# A minibinder against a Roadblock/LAMTOR2 domain

The binder covered a largely hydrophobic face of β-strands, bordered by polar loops, on a Roadblock/LAMTOR2 domain-containing protein from unclassified Deltaproteobacteria. All structures here were predicted, and each mutation's effect was inferred from the modelled interface rather than measured.

Target sequence: MDQETLRQVHNILHSIVRQGMGRVGFMLNQNGRLIAHVGSSPSFHPQARFSEMTEGEEGENVYMSGIEDRYIVGVVFGELVTMETVRDAVEAARPQLTQVLSPYLPR

Starting 90-residue binder: SKLEQLEEMLENFREFVEENADDEEKEFINDVVREVKEMARKGKSAKEILEYIKREERELLATVDPSTRSLVIFIFALLKAIIIFAMRRS

Binder helix 4 lay across target Phe26, Met64 and Ile72, while helix 1 ran along the target loop from Gln30 to Leu34. Each variant was compared with the parent sequence, the best design up to that point. Mutations always refer to the binder.

## Helix 4 over the strands

Ile73 to Val, Ala81 to Pro and Ile82 to Leu together ranked far worse, with no reliable binding mode predicted. Ala81 had rested on target Phe26. Proline lacks the backbone NH a helix needs, making it the likeliest, though unproven, cause.

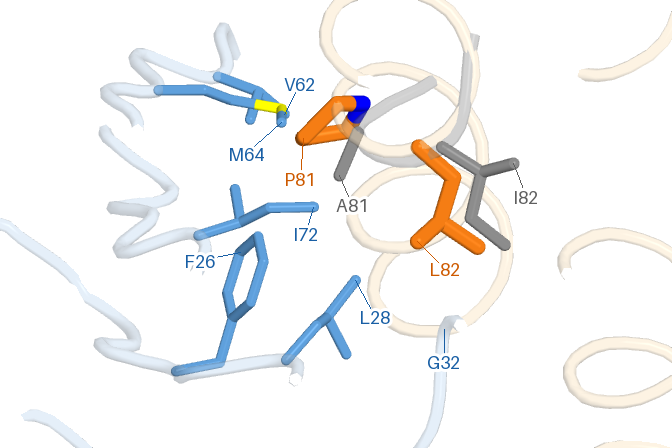
Ala81 to Pro and Ile82 to Leu, overlaid on the earlier pose near target Phe26 and Leu28, with old side chains gray, new ones orange and target residues blue. Throughout, dashed lines are the polar contacts of just the one model drawn; a bond that most other predictions lack is treated as absent in the text.

Leu78 to Met, alone, ranked far better and became the parent sequence. Leucine had contacted target Phe26; methionine also reached Leu28. Binder Ala77, Lys80 and Ile82 gained contacts with target Phe26, Val62 and Leu28, respectively. The longer, flexible, unbranched side chain probably let the helix settle against the strands.

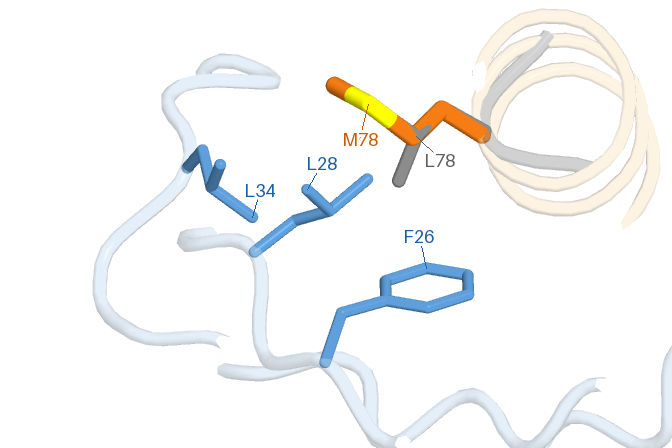
Leu78 to Met beside target Phe26, Leu28 and Leu34, with the old binder overlaid on the new pose.

Phe16 to Tyr, Phe74 to Leu and Lys80 to Thr ranked better, and all were kept. Positions 16 and 80 retained their partners, target Leu34 and Val62. The smaller Leu74 gave up target Val24 and Leu34 but held Phe26 and His37. The binder shifted, bringing its Met78 onto target Leu34 and its Ile73 onto Val76, though no single mutation could be credited.

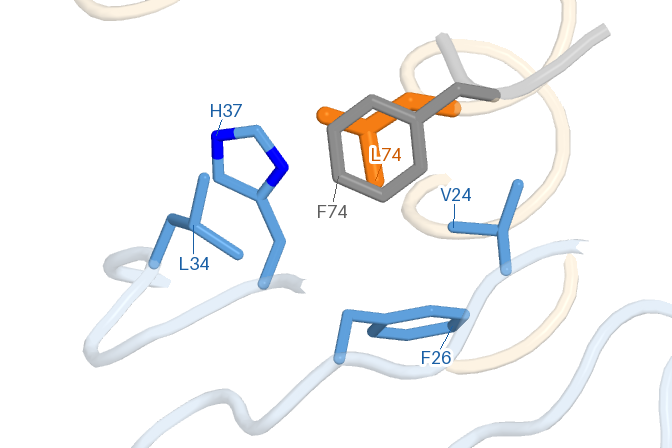
Phe74 to Leu among target Val24, Phe26, Leu34 and His37.

## The end of helix 4

A variant with Arg69 to Phe, Ala81 to Val and Phe85 to Trp ranked far worse. The binder docked differently: position 81 moved from target Phe26 to Met64, and position 85 left target Met64, Asp69 and Ile72 for Ser43, Glu60, Val62 and Val76. Phe69 found no stable partner.

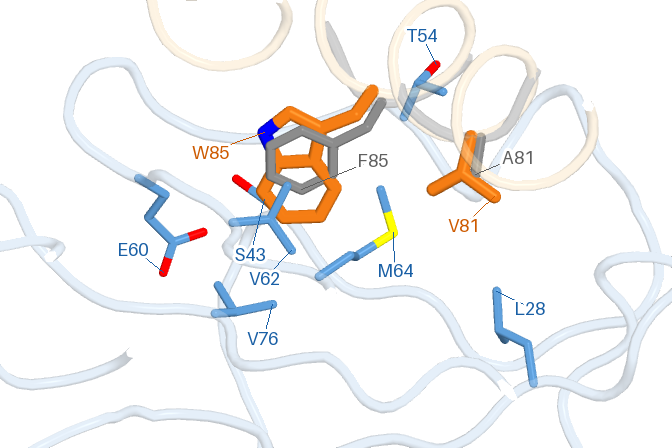
Phe85 to Trp and Ala81 to Val near target Val62, Met64 and Val76, with the old binder overlaid on the new pose.

Combining Glu8 to Thr, Ile73 to Thr, Phe85 to Trp and Met87 to Phe gave a better-ranked design, the next parent sequence. This time the large indole kept phenylalanine's partners and added target Gly66, so tryptophan could evidently fit. Thr8 sat more closely against target Asn31, Thr73 kept Val76 but lost Glu60, and position 87 stayed off the interface. Their separate contributions were unresolved.

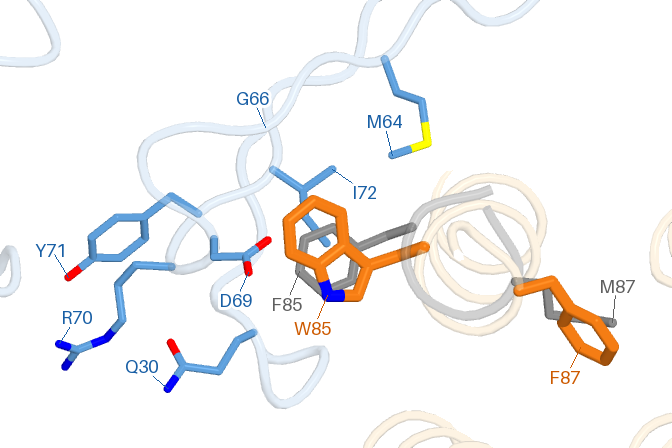
Phe85 to Trp and Met87 to Phe, with target Met64, Gly66, Asp69 and Ile72.

## Around target Phe26 and His37

Glu15 to Ser, Leu74 to Val and Ala77 to Val ranked far worse, yielding no dependable complex. Leu74 and Ala77 had both leaned on target Phe26. Valine branches close to the backbone and favors helices less, so it may have been too short at 74 and too wide at 77.

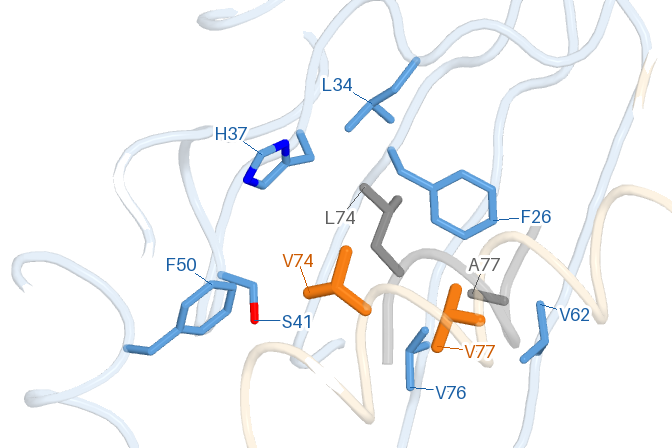
Ala77 to Val and Leu74 to Val near target Phe26, Leu34 and His37.

The variant carrying Arg58 to Tyr, Arg69 to Val, Leu74 to Asp and Ala77 to Leu also ranked far worse. Asp74 left target Phe26 and His37 for Leu34, a poor neighbor for a charge, although Leu77 still met Phe26. The binder moved, and its Asn12 lost a hydrogen bond to target Arg33. Helix 3's salt bridge from Arg58 to target Glu58 disappeared too.

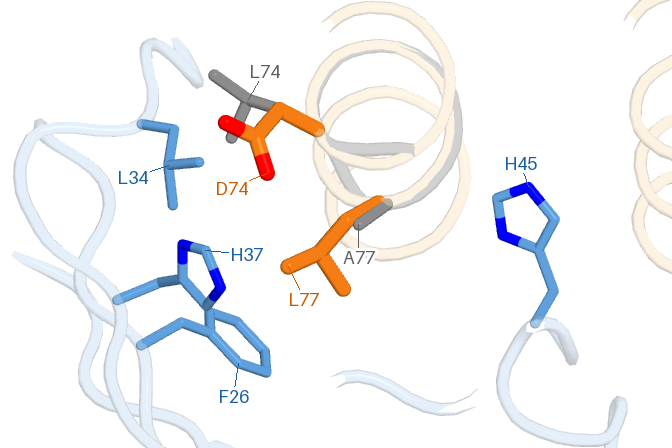
Leu74 to Asp and Ala77 to Leu near target Phe26 and Leu34, with the old binder overlaid on the new pose.

With Arg58 to Tyr, Ser67 to Gly, Ala77 to Ser and Ile82 to Trp, the design ranked far worse and had no credible placement. Ile82 had only grazed target Leu28, but tryptophan may have overfilled that space, while serine put a hydroxyl beside target Phe26.

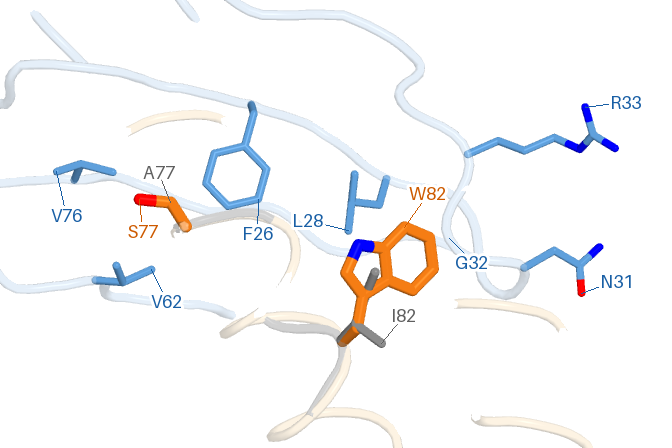
Ile82 to Trp and Ala77 to Ser, overlaid on the earlier pose near target Phe26 and Leu28.

Arg58 to Tyr, Pro66 to Ser and Leu74 to Ile ranked far worse as well. Ile74 lost target Phe26 and merely brushed Val24 and His37, and binder Met78 also came off Phe26. Side-chain shape thus seemed to matter beyond hydrophobicity, though position 58 had again lost its salt bridge.

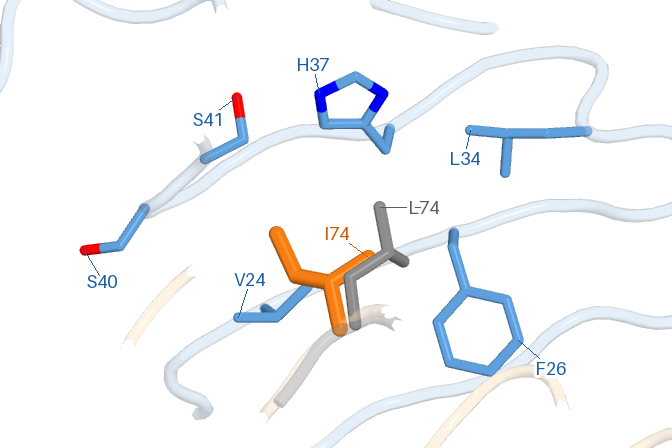
Leu74 to Ile near target Val24, Phe26 and His37.

## The rim and the hydrophobic center

Ser67 to Gln left the ranking about level, so the parent sequence stayed. Neither residue held a steady contact. The salt bridge between binder Arg58 and target Glu58 vanished here too, suggesting that it contributed little.

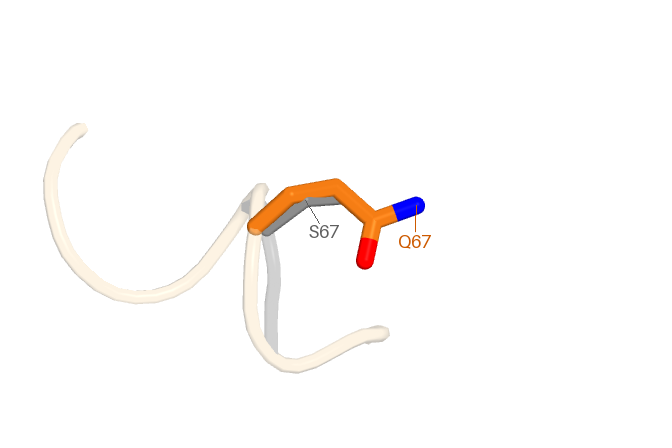
Ser67 to Gln, with the old binder overlaid on the new pose and no target residue close enough to draw.

Phe13 to Leu, Glu15 to Lys, Arg58 to Glu and Met78 to Phe ranked far worse. Lys15 put a positive charge beside target Arg33, and binder Asn12 lost its hydrogen bond there. Phe78 kept methionine's partners, but the binder shifted and its Leu74 left target Phe26. Charge repulsion or the rigid ring could have been responsible.

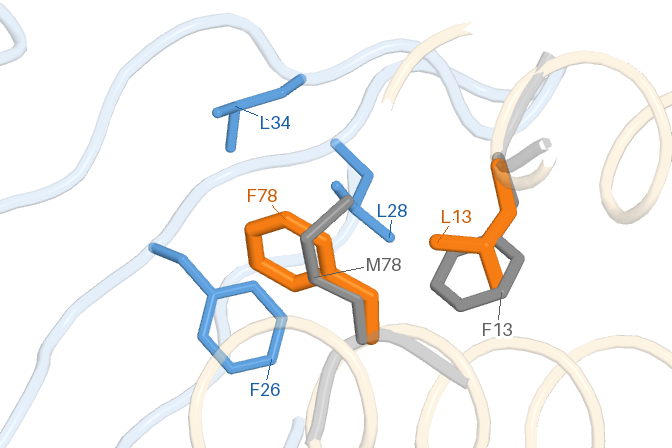
Met78 to Phe and Phe13 to Leu, with target Phe26, Leu28 and Leu34 and the old binder overlaid on the new pose.

Another variant, with Leu74 to Phe, Ile84 to Asp and Arg88 to Trp, ranked far worse. Phe74 regained target Val24 and Leu34, but in the shifted pose binder Met78 lost Phe26 and Leu34. Asp84 hardly reached target Met64, where isoleucine had supplied nonpolar packing, and Trp88 gave up the salt bridge to target Asp69.

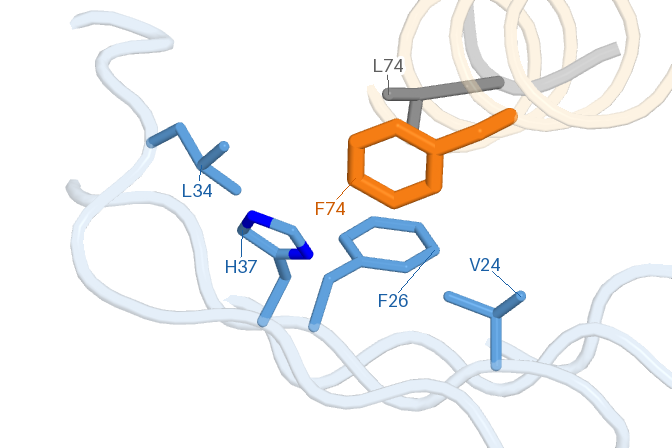
Leu74 to Phe among target Val24, Phe26, Leu34 and His37.

Ser70 to Gly, Ala81 to Val and Ile84 to Met ranked better and were carried forward. Alanine had touched only target Phe26, whereas Val81 also met Leu28, Met64 and Ile72, plausibly filling a hydrophobic hollow. Met84 stayed on target Met64, and Gly70 skimmed Ser40. Valine's earlier poor showing therefore probably reflected its sequence context.

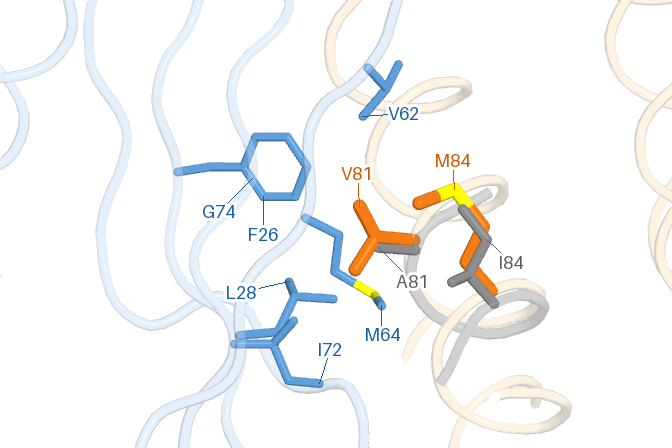
Ala81 to Val and Ile84 to Met against target Phe26, Leu28, Met64 and Ile72.

## The target's loops and neighboring strands

Asn12 to Tyr, Ser67 to Gln, Arg69 to Asn and Met78 to Phe ranked far worse, with no trustworthy pose. Asn12 had hydrogen-bonded to target Arg33 and the backbone of Asn31, an arrangement that bulky tyrosine was unlikely to reproduce. Phe78 was again a suspect.

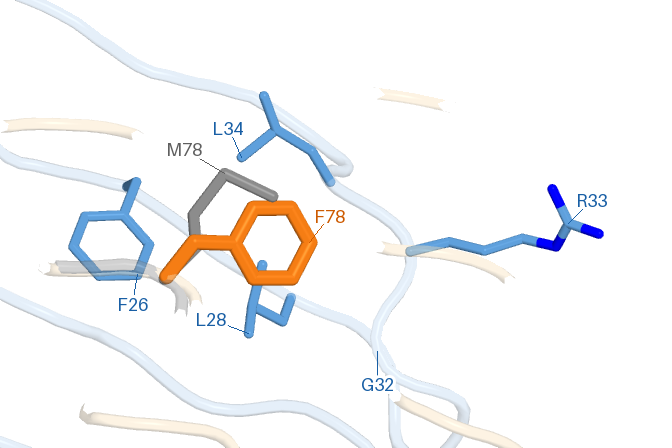
Met78 to Phe, overlaid on the earlier pose near target Phe26, Leu28 and Leu34.

Thr80 to Ser made little difference to the ranking and was not kept. Without the methyl group, the contact with target Val62 lapsed, apparently at little cost.

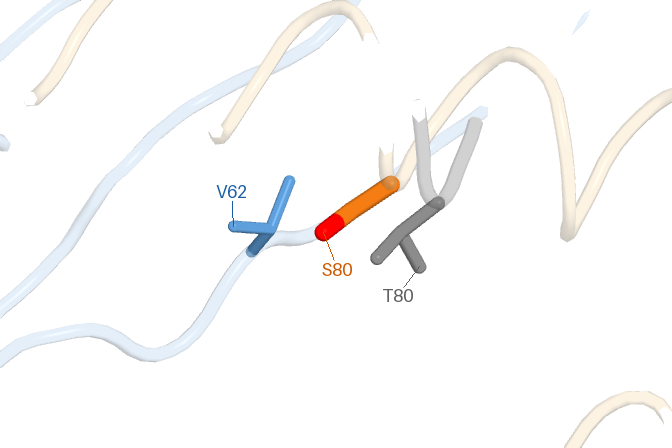
Thr80 to Ser beside target Val62.

Arg69 to Gln, Ala77 to Gly and Met78 to His ranked worse. The more polar His78 left target Phe26 and Leu28 and hydrogen-bonded to the backbone of Gly32 and Leu34. Gly77 also lost Phe26, and the shift separated binder Val81 from target Ile72 and binder Arg88 from target Asp69. The new hydrogen bonds seemingly could not repay those losses.

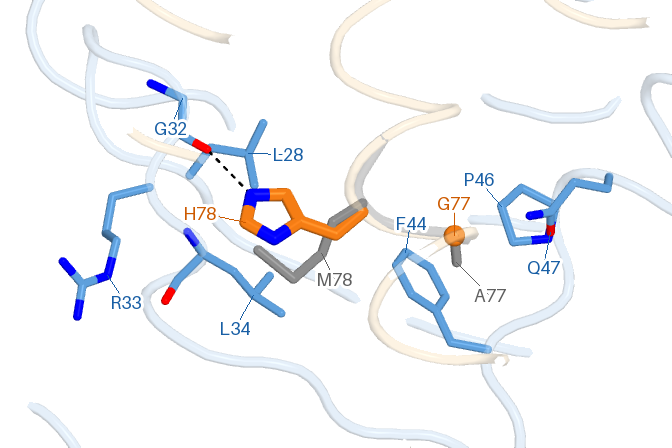
Met78 to His and Ala77 to Gly near target Gly32, Leu34 and Phe44, with the old binder overlaid on the new pose.

Arg14 to Met, Ser67 to Glu and Arg69 to Tyr ranked about the same, leaving the parent sequence in place. Arg69 had grazed target Phe50 and Thr54, while tyrosine lay against Ser43, Phe44 and Pro46. Neither Met14 nor Glu67 engaged the target, and the added rim packing brought no evident benefit.

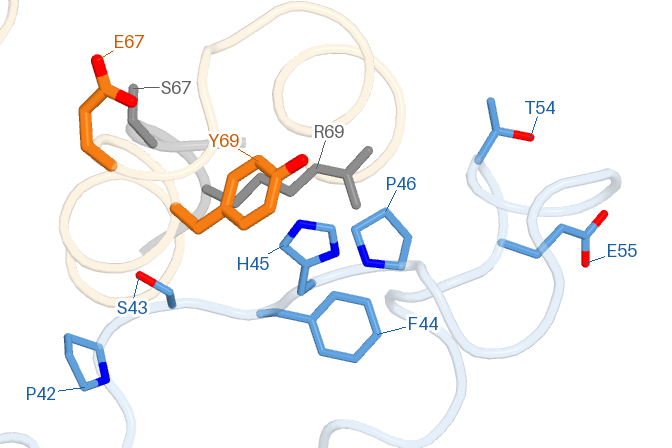
Arg69 to Tyr and Ser67 to Glu near target Ser43, Phe44 and Pro46.

Gln5 to Lys, Pro66 to Val and Met78 to Phe ranked far worse, and no convincing complex emerged. Gln5 had only brushed target Gln30 and Pro66 had no steady partner, which pointed toward Phe78, although it was never tested alone.

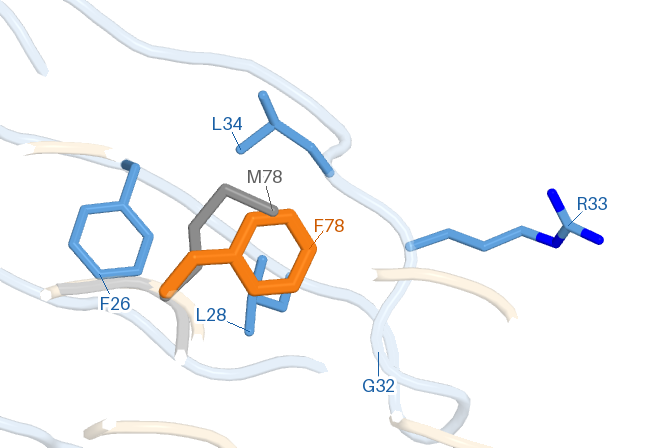
Met78 to Phe, overlaid on the earlier pose near target Phe26, Gly32 and Leu34.

## The whole interface

The best design was the variant that introduced Gly70, Val81 and Met84. It ranked far better than the start, with a confidently predicted interface.

Final sequence: SKLEQLETMLENFREYVEENADDEEKEFINDVVREVKEMARKGKSAKEILEYIKREERELLATVDPSTRGLVTLIFAMLTVIIMWAFRRS

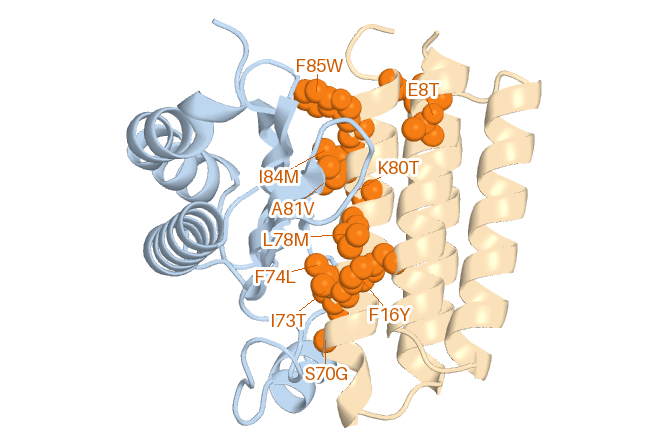
The final complex, with the target pale blue, the binder pale orange and side chains that differ from the start as orange spheres.

The predictions favored a closely fitted nonpolar stripe on binder helix 4. The clearest preference was flexible Met78 against target Phe26, Leu28 and Leu34. Around it, supported only by combined mutations, were Leu74 and small Ala77 on target Phe26, Val81 between Leu28, Met64 and Ile72, and Met84 and Trp85 over Met64. At the edges, the favored design paired binder Asn12 and Glu15 with target Arg33, and binder Arg88 with target Asp69. Binder positions 67 and 80 tolerated polar substitutions.

The predictions argued against proline within helix 4, aspartate at binder positions 74 or 84, β-branching at 74, a ring at 78, and positive charge facing target Arg33.